Interviewer: The target is a PDZ domain-containing protein from Actinomycetota, possibly a single domain of it, and the binder is a nanobody, a single-domain antibody. Both chains are numbered sequentially from their first residue.
Target sequence: MIKVDAPPSLLEPLRLADSSDVAVGDAVLAIGSPFGLEGTLTSGIVSALHRQMTAPNDFTITDTIQTDAAINHGNSGGPLLDLRGRVIGVNAQIESDSGGSDGVGFAIPSNTVRSIARQLIERGEVRHAYLGITMVAVPGGVAVTKVQTGTPAERAGLRAATSSKTVHGQERPTGGDIITAFAGLRIDSAEALQSAVDARRPGDEVSITILRNGEQLTIDVTLAVRPARPS
Starting nanobody: QVQLQESGGGLVQPGGSLRLSCAASGSIFPPATMGWYRQAPGKQREQVATITRGGSTNYADSVKGRFTISRDNAKNTVYLQMNSLKPEDTAVYYCNAENSLSPYLYEESWGQGTQVTVSS

Backbone model:
């Protein structure tokens, strides 16, 4: 048991930033554990946002910040900071089969960390909402190409594309729904939909705005608990 | 979004062979599932073969024993070796990648297609 008897100013916690304000090109610092005496400090920029990581068990880790700051054993699990000293993410080390990091590191965004921490404090577990579709990005939204059986998407009556055509070398699914907004948030990419779903709780009733046969419609979806995956 | 570039199509005589390649770019990690689909004039696009990142394959009945799908995860590339080609294999062949954003939320991408013509 360790008791800390220090001035309040020495115990000020790092502030979590709103990671939705993070932009590509922002300067960052990756720091090891603040309680470790041998933490590693590295620097870089945000090189991409809303990236996914595939874990060794093929489970995809959602919505990450990509950085060229070196992430290694010394700073993995520590904070990724902006230049104001605010936490924008938590560093995540990955192993590359290509034989090196290649200047690519990842961090879990602070908004994601905050959401997970709240759930663990309240429930002792993390419960994820889910929808159950395959989609293709299109101008102004995401086109539904598959609706999985037994999912919130199926129960809500989302329709998968029945055909497709190529426009300027790009796939354009036809005959199904195009999602343009989710819970009042504009959806202009697959990553935007992923983030919007992740921000919701199982059991939430949300409105989805779609284009169906050229007509804008609003449908209600009740999200469900994502099935747990055996370890 | 993952970008897909097909190559290897062309004109071949019946009984011949072709090898299609599709390179994926714009993703840090290999897509969870890659595959080949084809569309003949006047017909619906049909699945030819798929392969998961872990190497599990699925083939349409019409190509089993003649076509082999493989992938090189380090190069983000999927291949279709097509042997014993028949005139009915004539179609535009499209590469597909399906990337899992999370369990039960997927984004798929398609290539522009490469023409395969089997004729005497």
């Amino acid at each position: 048991m360790i008791k800390v008897d220090a001035p309040p100013s020495l115990l000020e916690p790092l502030r979590l930033a709103d990671s939705s304000d993070v932009a590509v090109g922002d300067a960052v610092l990756a720091i090891g554990s603040p309680f470790g005496l041998e933490g590693t400090l590295t620097s870089g920029i945000v090189s991409a946002l809303h990236r996914q990581m595939t874990a060794p068990n093929d489970f995809t880790i959602t919505d990450t910040i990509q950085t060229d700051a070196a992430i290694n054993h010394g700073n993995s699990g520590g904070p990724l900071l902006d230049l104001r000293g605010r936490v924008i993410g938590v560093n995540a080390q990955i192993e590359s089969d290509s034989g090196g990091s290649d200047g690519v590191g990842f961090a879990i965004p602070s908004n994601t960390v905050r959401s997970i921490a709240r759930q663990l404090i309240e429930r002792g577990e993390v419960r994820h909402a889910y929808l159950g579709i395959t989609m293709v990005a299109v101008p102004g939204g995401v086109a539904v190409t598959k609706v999985q059986t037994g999912t919130p998407a199926e129960r809500a009556g989302l329709r998968a594309a029945t055909s497709s055509k190529t426009v300027h070398g790009q796939e354009r699914p036809t005959g199904g729904d195009i999602i343009t907004a989710f819970a009042g948030l504009r959806i202009d990419s697959a990553e935007a939909l992923q983030s919007a779903v992740d921000a919701r709780r199982p059991g939430d009733e949300v409105s989805i705005t779609i284009l169906r046969n050229g007509e804008q419609l609003t449908i209600d979806v009740t999200l469900a608990v994502r099935p747990a995956r055996p370890s | 979004q993952v970008q897909l570039q097909e190559s290897g199509g062309g004109l071949v005589q019946p009984g011949g062979s072709l090898r299609l390649s599709c390179a994926a770019s714009g993703s840090i990690f290999p897509p969870a599932t890659m595959g080949w689909y084809r569309q003949a004039p006047g017909k619906q696009r049909e699945q030819v073969a798929t392969i998961t990142r872990g190497g599990s394959t699925n083939y349409a009945d019409s190509v089993k024993g003649r076509f082999t799908i493989s992938r090189d995860n380090a190069k983000n590339t999927v291949y279709l070796q097509m042997n014993s080609l028949k005139p009915e294999d004539t179609a535009v062949y499209y590469c597909n990648a399906e990337n899992s954003l999370s369990p039960y939320l997927y984004e798929e991408s398609w290539g522009q297609g490469t023409q395969v013509t089997v004729s005497s």
Which surface does the nanobody address, and what holds it there?

Designer: PDZ domains commonly recognize the tail ends of other proteins in a groove between a strand and a helix. Here the modelled site includes the target strand around Ile133 to Ala137, the helix around Ala190 to Gln194, and nearby loops. Most contacts come from the nanobody's third variable loop, CDR3. Its Tyr104 and Tyr106 pair backbone to backbone with the target strand, while Leu101 and Leu105 supply greasy surface. Binder Glu98 forms a salt bridge with target Lys146, and framework Arg45 forms one with target Glu171. All structures and binding outcomes discussed here are computed, not measured.

Interviewer: The first trial takes Pro103 to Leu, in CDR3. How does it fare?

Designer: It is predicted to be harmful, so the starting design remains the baseline. Pro103 packs against target Phe59 and Arg226. With Leu, the model settles on no reliable placement, so there are no new contacts to read. Leu is also greasy, so lost polarity isn't the issue; proline's rigidity may matter, though that is an inference.

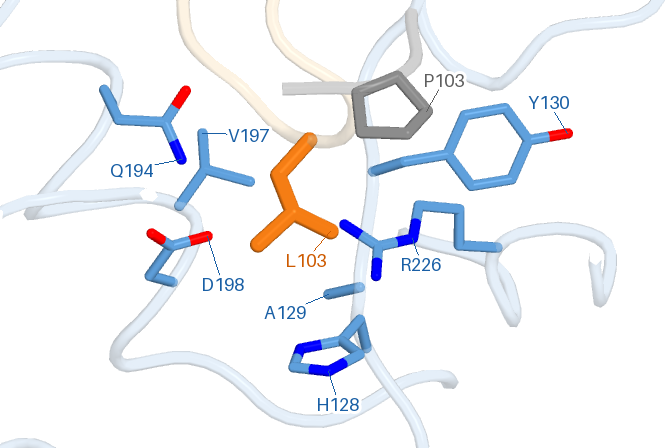
Pro103 to Leu, with the old side chain in gray, the new one in orange, and target His128, Ala129, Tyr130, Gln194, Val197, Asp198 and Arg226 in blue; the variant is laid onto the earlier pose. Dashes in these pictures mark polar contacts in a single prediction; the description keeps to bonds found in a majority of the models.

Interviewer: Next is Leu101 to Thr, also in CDR3. What does the calculation say?

Designer: The calculation disfavors it, and the baseline stands. Leu101 lies against Ala190 and Gln194 on the target helix. The Thr variant yields no dependable pose. Thr is smaller and more polar, so a loss of greasy contact is a likely reason.

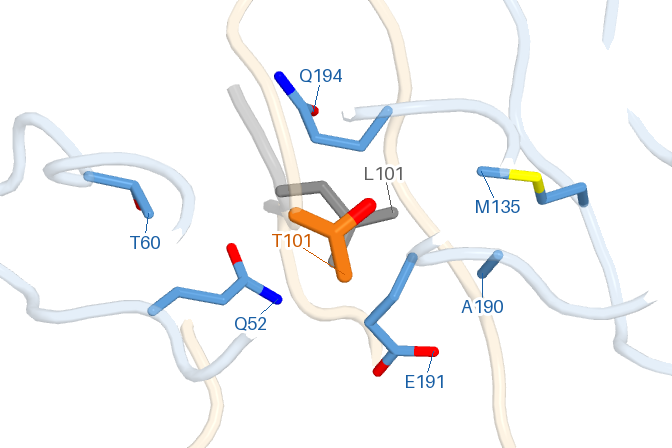
Leu101 to Thr, laid onto the earlier pose, with target Gln52, Thr60, Met135, Ala190, Glu191 and Gln194.

Interviewer: Then Ser100 to Glu, near the tip of the same loop?

Designer: Predicted affinity increases greatly, and Glu100 joins the baseline. Ser100 makes only slight contact with target Thr60, whereas Glu100 forms a salt bridge with target Arg229. The gain comes even though Leu105 loses its packing on Leu193. Pairing opposite charges probably accounts for much of it.

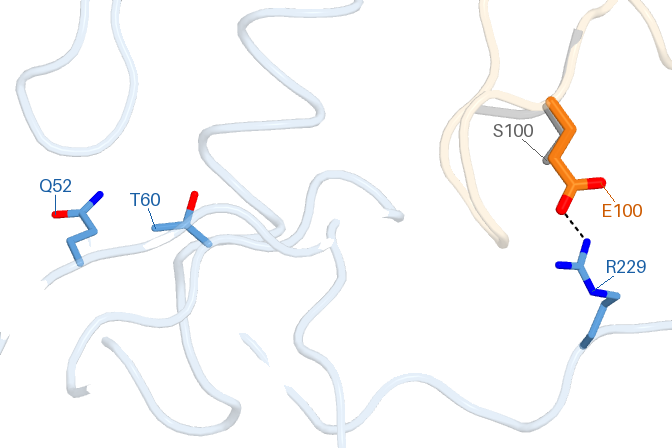
Ser100 to Glu, with target Gln52, Thr60 and Arg229.

Interviewer: Against that baseline, Glu100 to Asp keeps the negative charge. Does the position accept it?

Designer: No, the substitution is strongly disfavored by the calculation, and Glu100 stays. Glu's salt bridge with Arg229 has no confirmed replacement, because the model finds no trustworthy pose for Asp. Asp has the same charge on a shorter side chain, so insufficient reach is a reasonable inference.

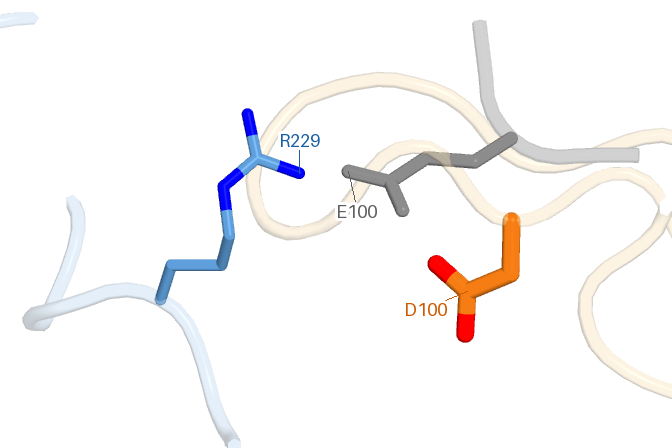
Glu100 to Asp, laid onto the earlier pose, with target Arg229.

Interviewer: What about Glu107 to Tyr, on the part of CDR3 facing the target helix?

Designer: It is predicted to be harmless, with affinity about level, so the baseline keeps Glu107. Glu107 packs on Ala190 but sits near the like charge of target Glu191. Tyr107 keeps the Ala190 contact, adds Met135 and removes that clash of charges. Elsewhere, Arg45 gains packing on Glu171 and Glu108 on Thr145. The contacts don't show why these apparent benefits bring no clear gain.

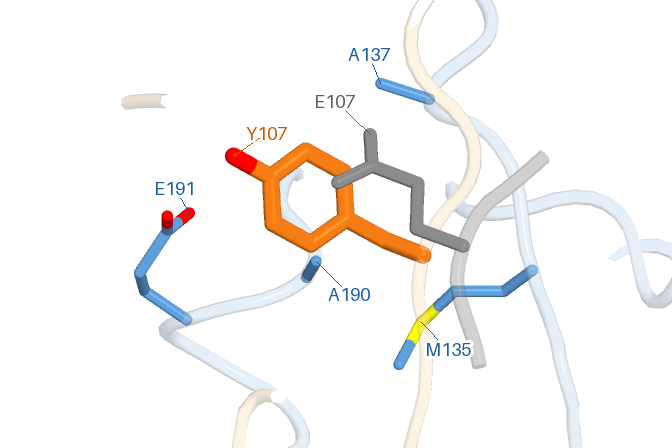
Glu107 to Tyr, with target Met135, Ala137, Ala190 and Glu191.

Interviewer: Its neighbor goes from Glu108 to Asp. Is that a small change in practice?

Designer: Not in the prediction: affinity decreases sharply, and Glu108 remains. Glu108 packs on target Thr134 and Val136, hydrogen-bonds to Thr145 and pairs through its backbone with Met135. No convincing pose emerges for Asp108. As the charge is unchanged, the shorter side chain is the likeliest culprit.

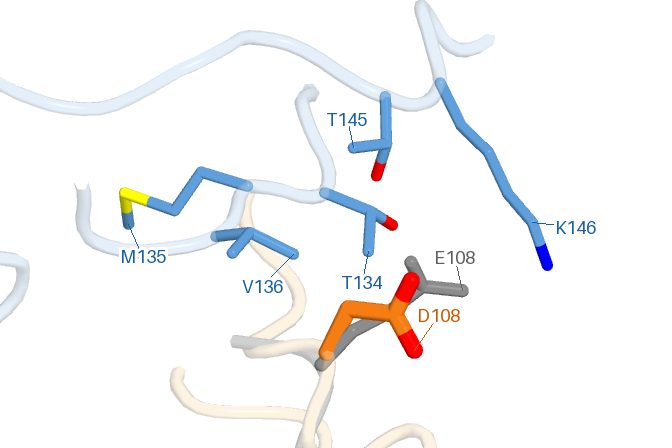
Glu108 to Asp, laid onto the earlier pose, with target Thr134, Met135, Val136, Thr145 and Lys146.

Interviewer: Now Ser102 to Glu, again in CDR3. What happens there?

Designer: Predicted affinity is essentially unchanged, and the baseline retains Ser102. Ser102 only grazes target Gln194 and Arg226. Glu102 gains a salt bridge with Arg226 but also comes close to the like charge of Asp198. Attraction and repulsion may roughly cancel.

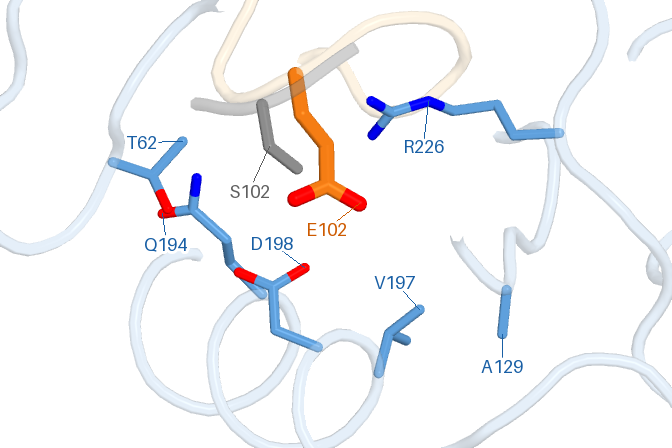
Ser102 to Glu, with the old binder laid onto the new pose and target Thr62, Ala129, Gln194, Val197, Asp198 and Arg226.

Interviewer: Back at position 100, Glu100 to Tyr swaps the acid for an aromatic ring. How is it judged?

Designer: It is predicted to be very harmful, so Glu100 is kept. The salt bridge with target Arg229 is what Glu offers; Tyr gives no pose firm enough to interpret. Tyr carries no negative charge to pair with the arginine, which is a plausible explanation.

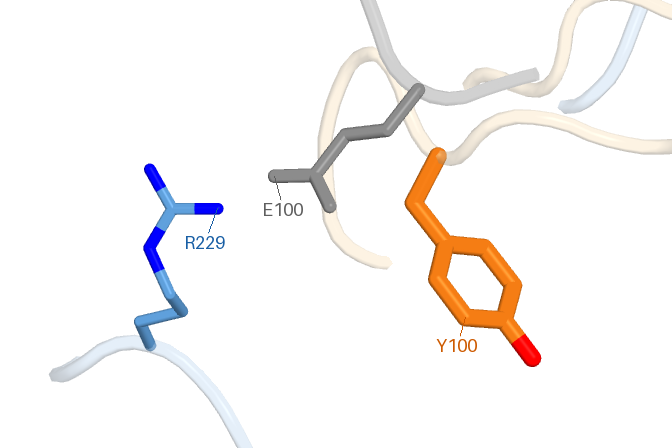
Glu100 to Tyr, laid onto the earlier pose, with target Arg229.

Interviewer: And Ser102 to Thr, a slighter change than the Glu tried there?

Designer: This one is favored by the calculation, and Thr102 enters the baseline alongside Glu100. Ser102's glancing contacts give way to packing on target Gln194. The extra methyl group may help by adding surface without bringing a charge near Asp198. Other shifts accompany it: Tyr106 now packs on Gln148, while Arg53 comes near the like charge of Arg229.

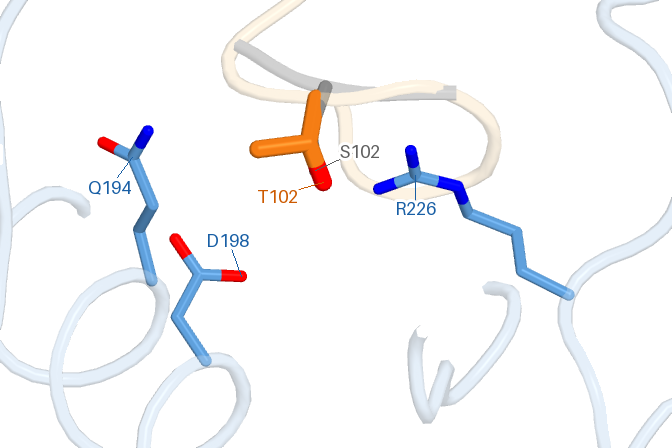
Ser102 to Thr, with target Gln194, Asp198 and Arg226.

Interviewer: With both changes in place, Tyr104 to Glu alters a central CDR3 residue. What is the result?

Designer: Predicted affinity falls steeply, and Tyr104 stays. Tyr104 packs on target Tyr130, Arg226, Pro227 and Pro230, and its side chain hydrogen-bonds to the backbone of Ala228. Glu104 keeps the Tyr130 contact and the backbone pairing with Gly132 and Ile133, but loses the rest. Pro103 also loses Arg229, while Ile28 gains packing on target Met53, Ile94 and Phe106. Glu lacks the broad aromatic surface, which probably costs more than those gains return.

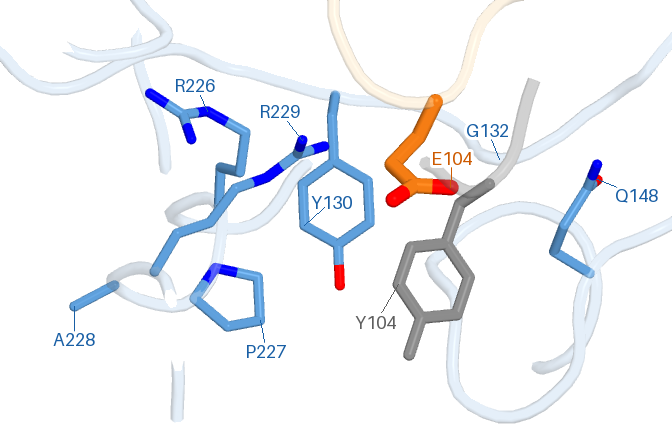
Tyr104 to Glu, with target Tyr130, Gly132, Gln148, Arg226, Pro227, Ala228 and Arg229.

Interviewer: Leu105 to Ile exchanges two greasy residues of equal size. Does the interface notice?

Designer: Very much so: the substitution is predicted to be severely harmful, and Leu105 remains. Leu105 packs on target Ile133, Met135, Leu193 and Gln194, bridging strand and helix. For Ile105 the model offers no secure placement. Size and polarity match, so the different branching may be at fault, but the contacts can't confirm it.

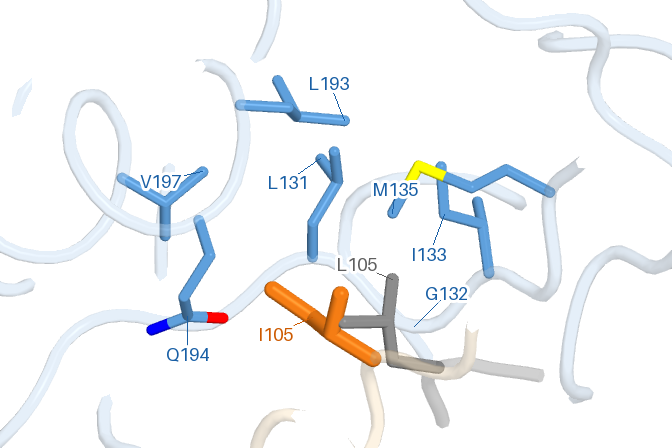
Leu105 to Ile, laid onto the earlier pose, with target Leu131, Gly132, Ile133, Met135, Leu193, Gln194 and Val197.

Interviewer: Ile28 to His moves away from CDR3 to the first variable loop, CDR1. What does that do?

Designer: Predicted affinity increases, and His28 is carried forward with Glu100 and Thr102. Neither Ile28 nor His28 holds a steady contact with the target. Elsewhere, Phe29 gains packing on Arg229, and Glu98 gains a hydrogen bond to Thr134. Any benefit therefore looks indirect, and the contacts don't settle its cause.

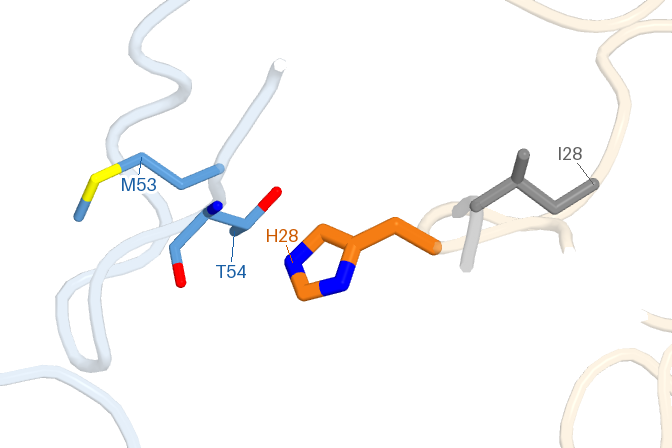
Ile28 to His, with the old binder laid onto the new pose and target Met53 and Thr54.

Interviewer: Position 104 comes up again, with Tyr104 to Leu. Is greasy surface enough there?

Designer: Apparently not; the calculation strongly disfavors it, and the baseline is unchanged. Leu104 retains Tyr130 and the backbone pairing, but loses Arg226, Pro227, Pro230 and the hydrogen bond to Ala228's backbone. Glu100 and Pro103 also stop packing on Arg229. Leu has neither an aromatic ring nor a polar group, a likely reason for the losses.

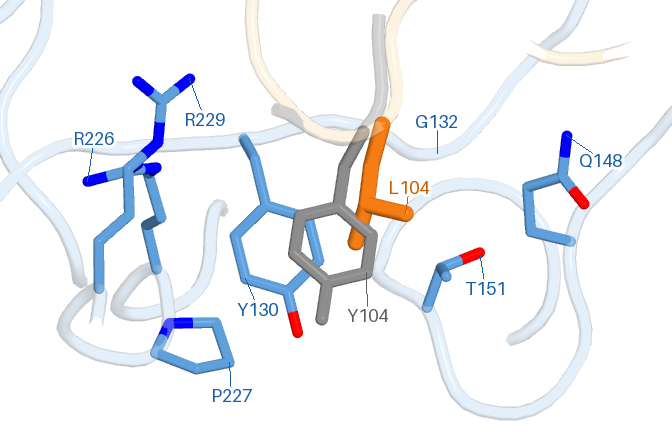
Tyr104 to Leu, with target Tyr130, Gly132, Gln148, Thr151, Arg226, Pro227 and Arg229.

Interviewer: And Tyr104 to Arg, which is long and polar?

Designer: It too is predicted to be highly harmful, leaving Tyr104 in place. The same network around Tyr130, the prolines and Ala228 is at stake, and no believable pose shows Arg104 replacing it. Arg brings a positive charge toward target Arg226 and Arg229, so repulsion may add to the loss of the ring.

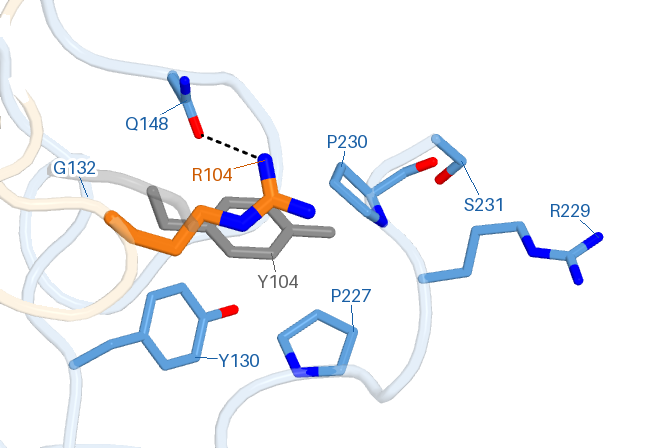
Tyr104 to Arg, with target Tyr130, Gly132, Gln148, Pro227, Arg229, Pro230 and Ser231.

Interviewer: Leu101 to Asp returns to the residue facing the helix. How does a charge do there?

Designer: Badly: predicted affinity drops by a large margin, and Leu101 is retained. Leu101 packs on target Ala190 and Gln194, and its backbone hydrogen-bonds to Gln194. Asp101 gives no pose worth reading. A small charged group is a poor substitute for greasy surface, consistent with the result for Thr.

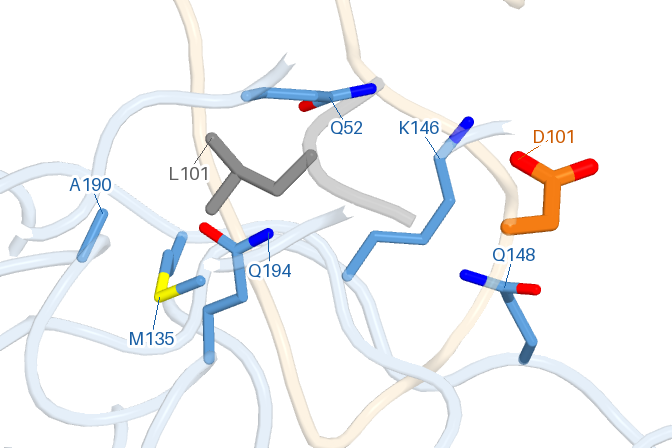
Leu101 to Asp, laid onto the earlier pose, with target Gln52, Met135, Lys146, Gln148, Ala190 and Gln194.

Interviewer: Which design stands as the overall best, and how does it compare with the start?

Designer: The best is the baseline carrying Ile28 to His, Ser100 to Glu and Ser102 to Thr. Its predicted affinity is far better than the starting design's, and its modelled interface is confident. Whether it really binds is unknown.
Final design: QVQLQESGGGLVQPGGSLRLSCAASGSHFPPATMGWYRQAPGKQREQVATITRGGSTNYADSVKGRFTISRDNAKNTVYLQMNSLKPEDTAVYYCNAENELTPYLYEESWGQGTQVTVSS

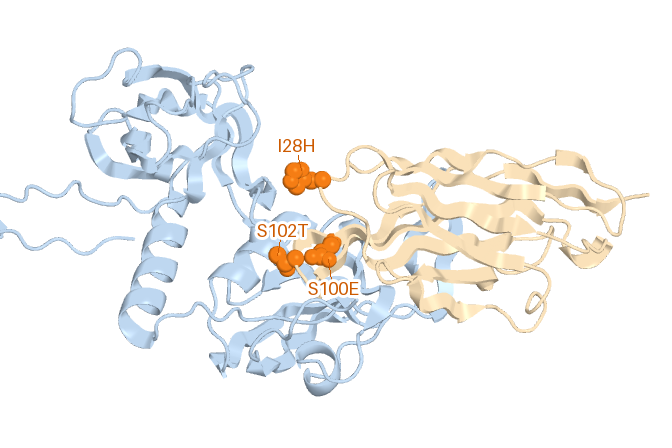
The whole final complex, with the target in pale blue, the binder in pale orange, and the side chains that differ from the start as orange spheres.

Interviewer: What, then, does this target want from a binder?

Designer: The predictions favor a CDR3 that pairs with the target strand and reaches both the helix and the arginine-bearing loop. Position 104 wants Tyr: Glu, Leu and Arg all fail, so neither charge nor grease alone suffices. Positions 101 and 105 want Leu; avoid Thr or Asp at the first and even Ile at the second. Pro103 is preferred to Leu.

Position 100 favors Glu, facing target Arg229; the shorter Asp and uncharged Tyr are both poor choices. Glu108 is likewise preferred to Asp. Position 102 suits a small Thr and tolerates Glu without gain, while 107 accepts Glu or Tyr about equally. His28 is favored over Ile, for reasons the contacts leave open. Glu98 and Arg45 keep their salt bridges in the final model, but no trial tests either residue, so their importance remains an inference.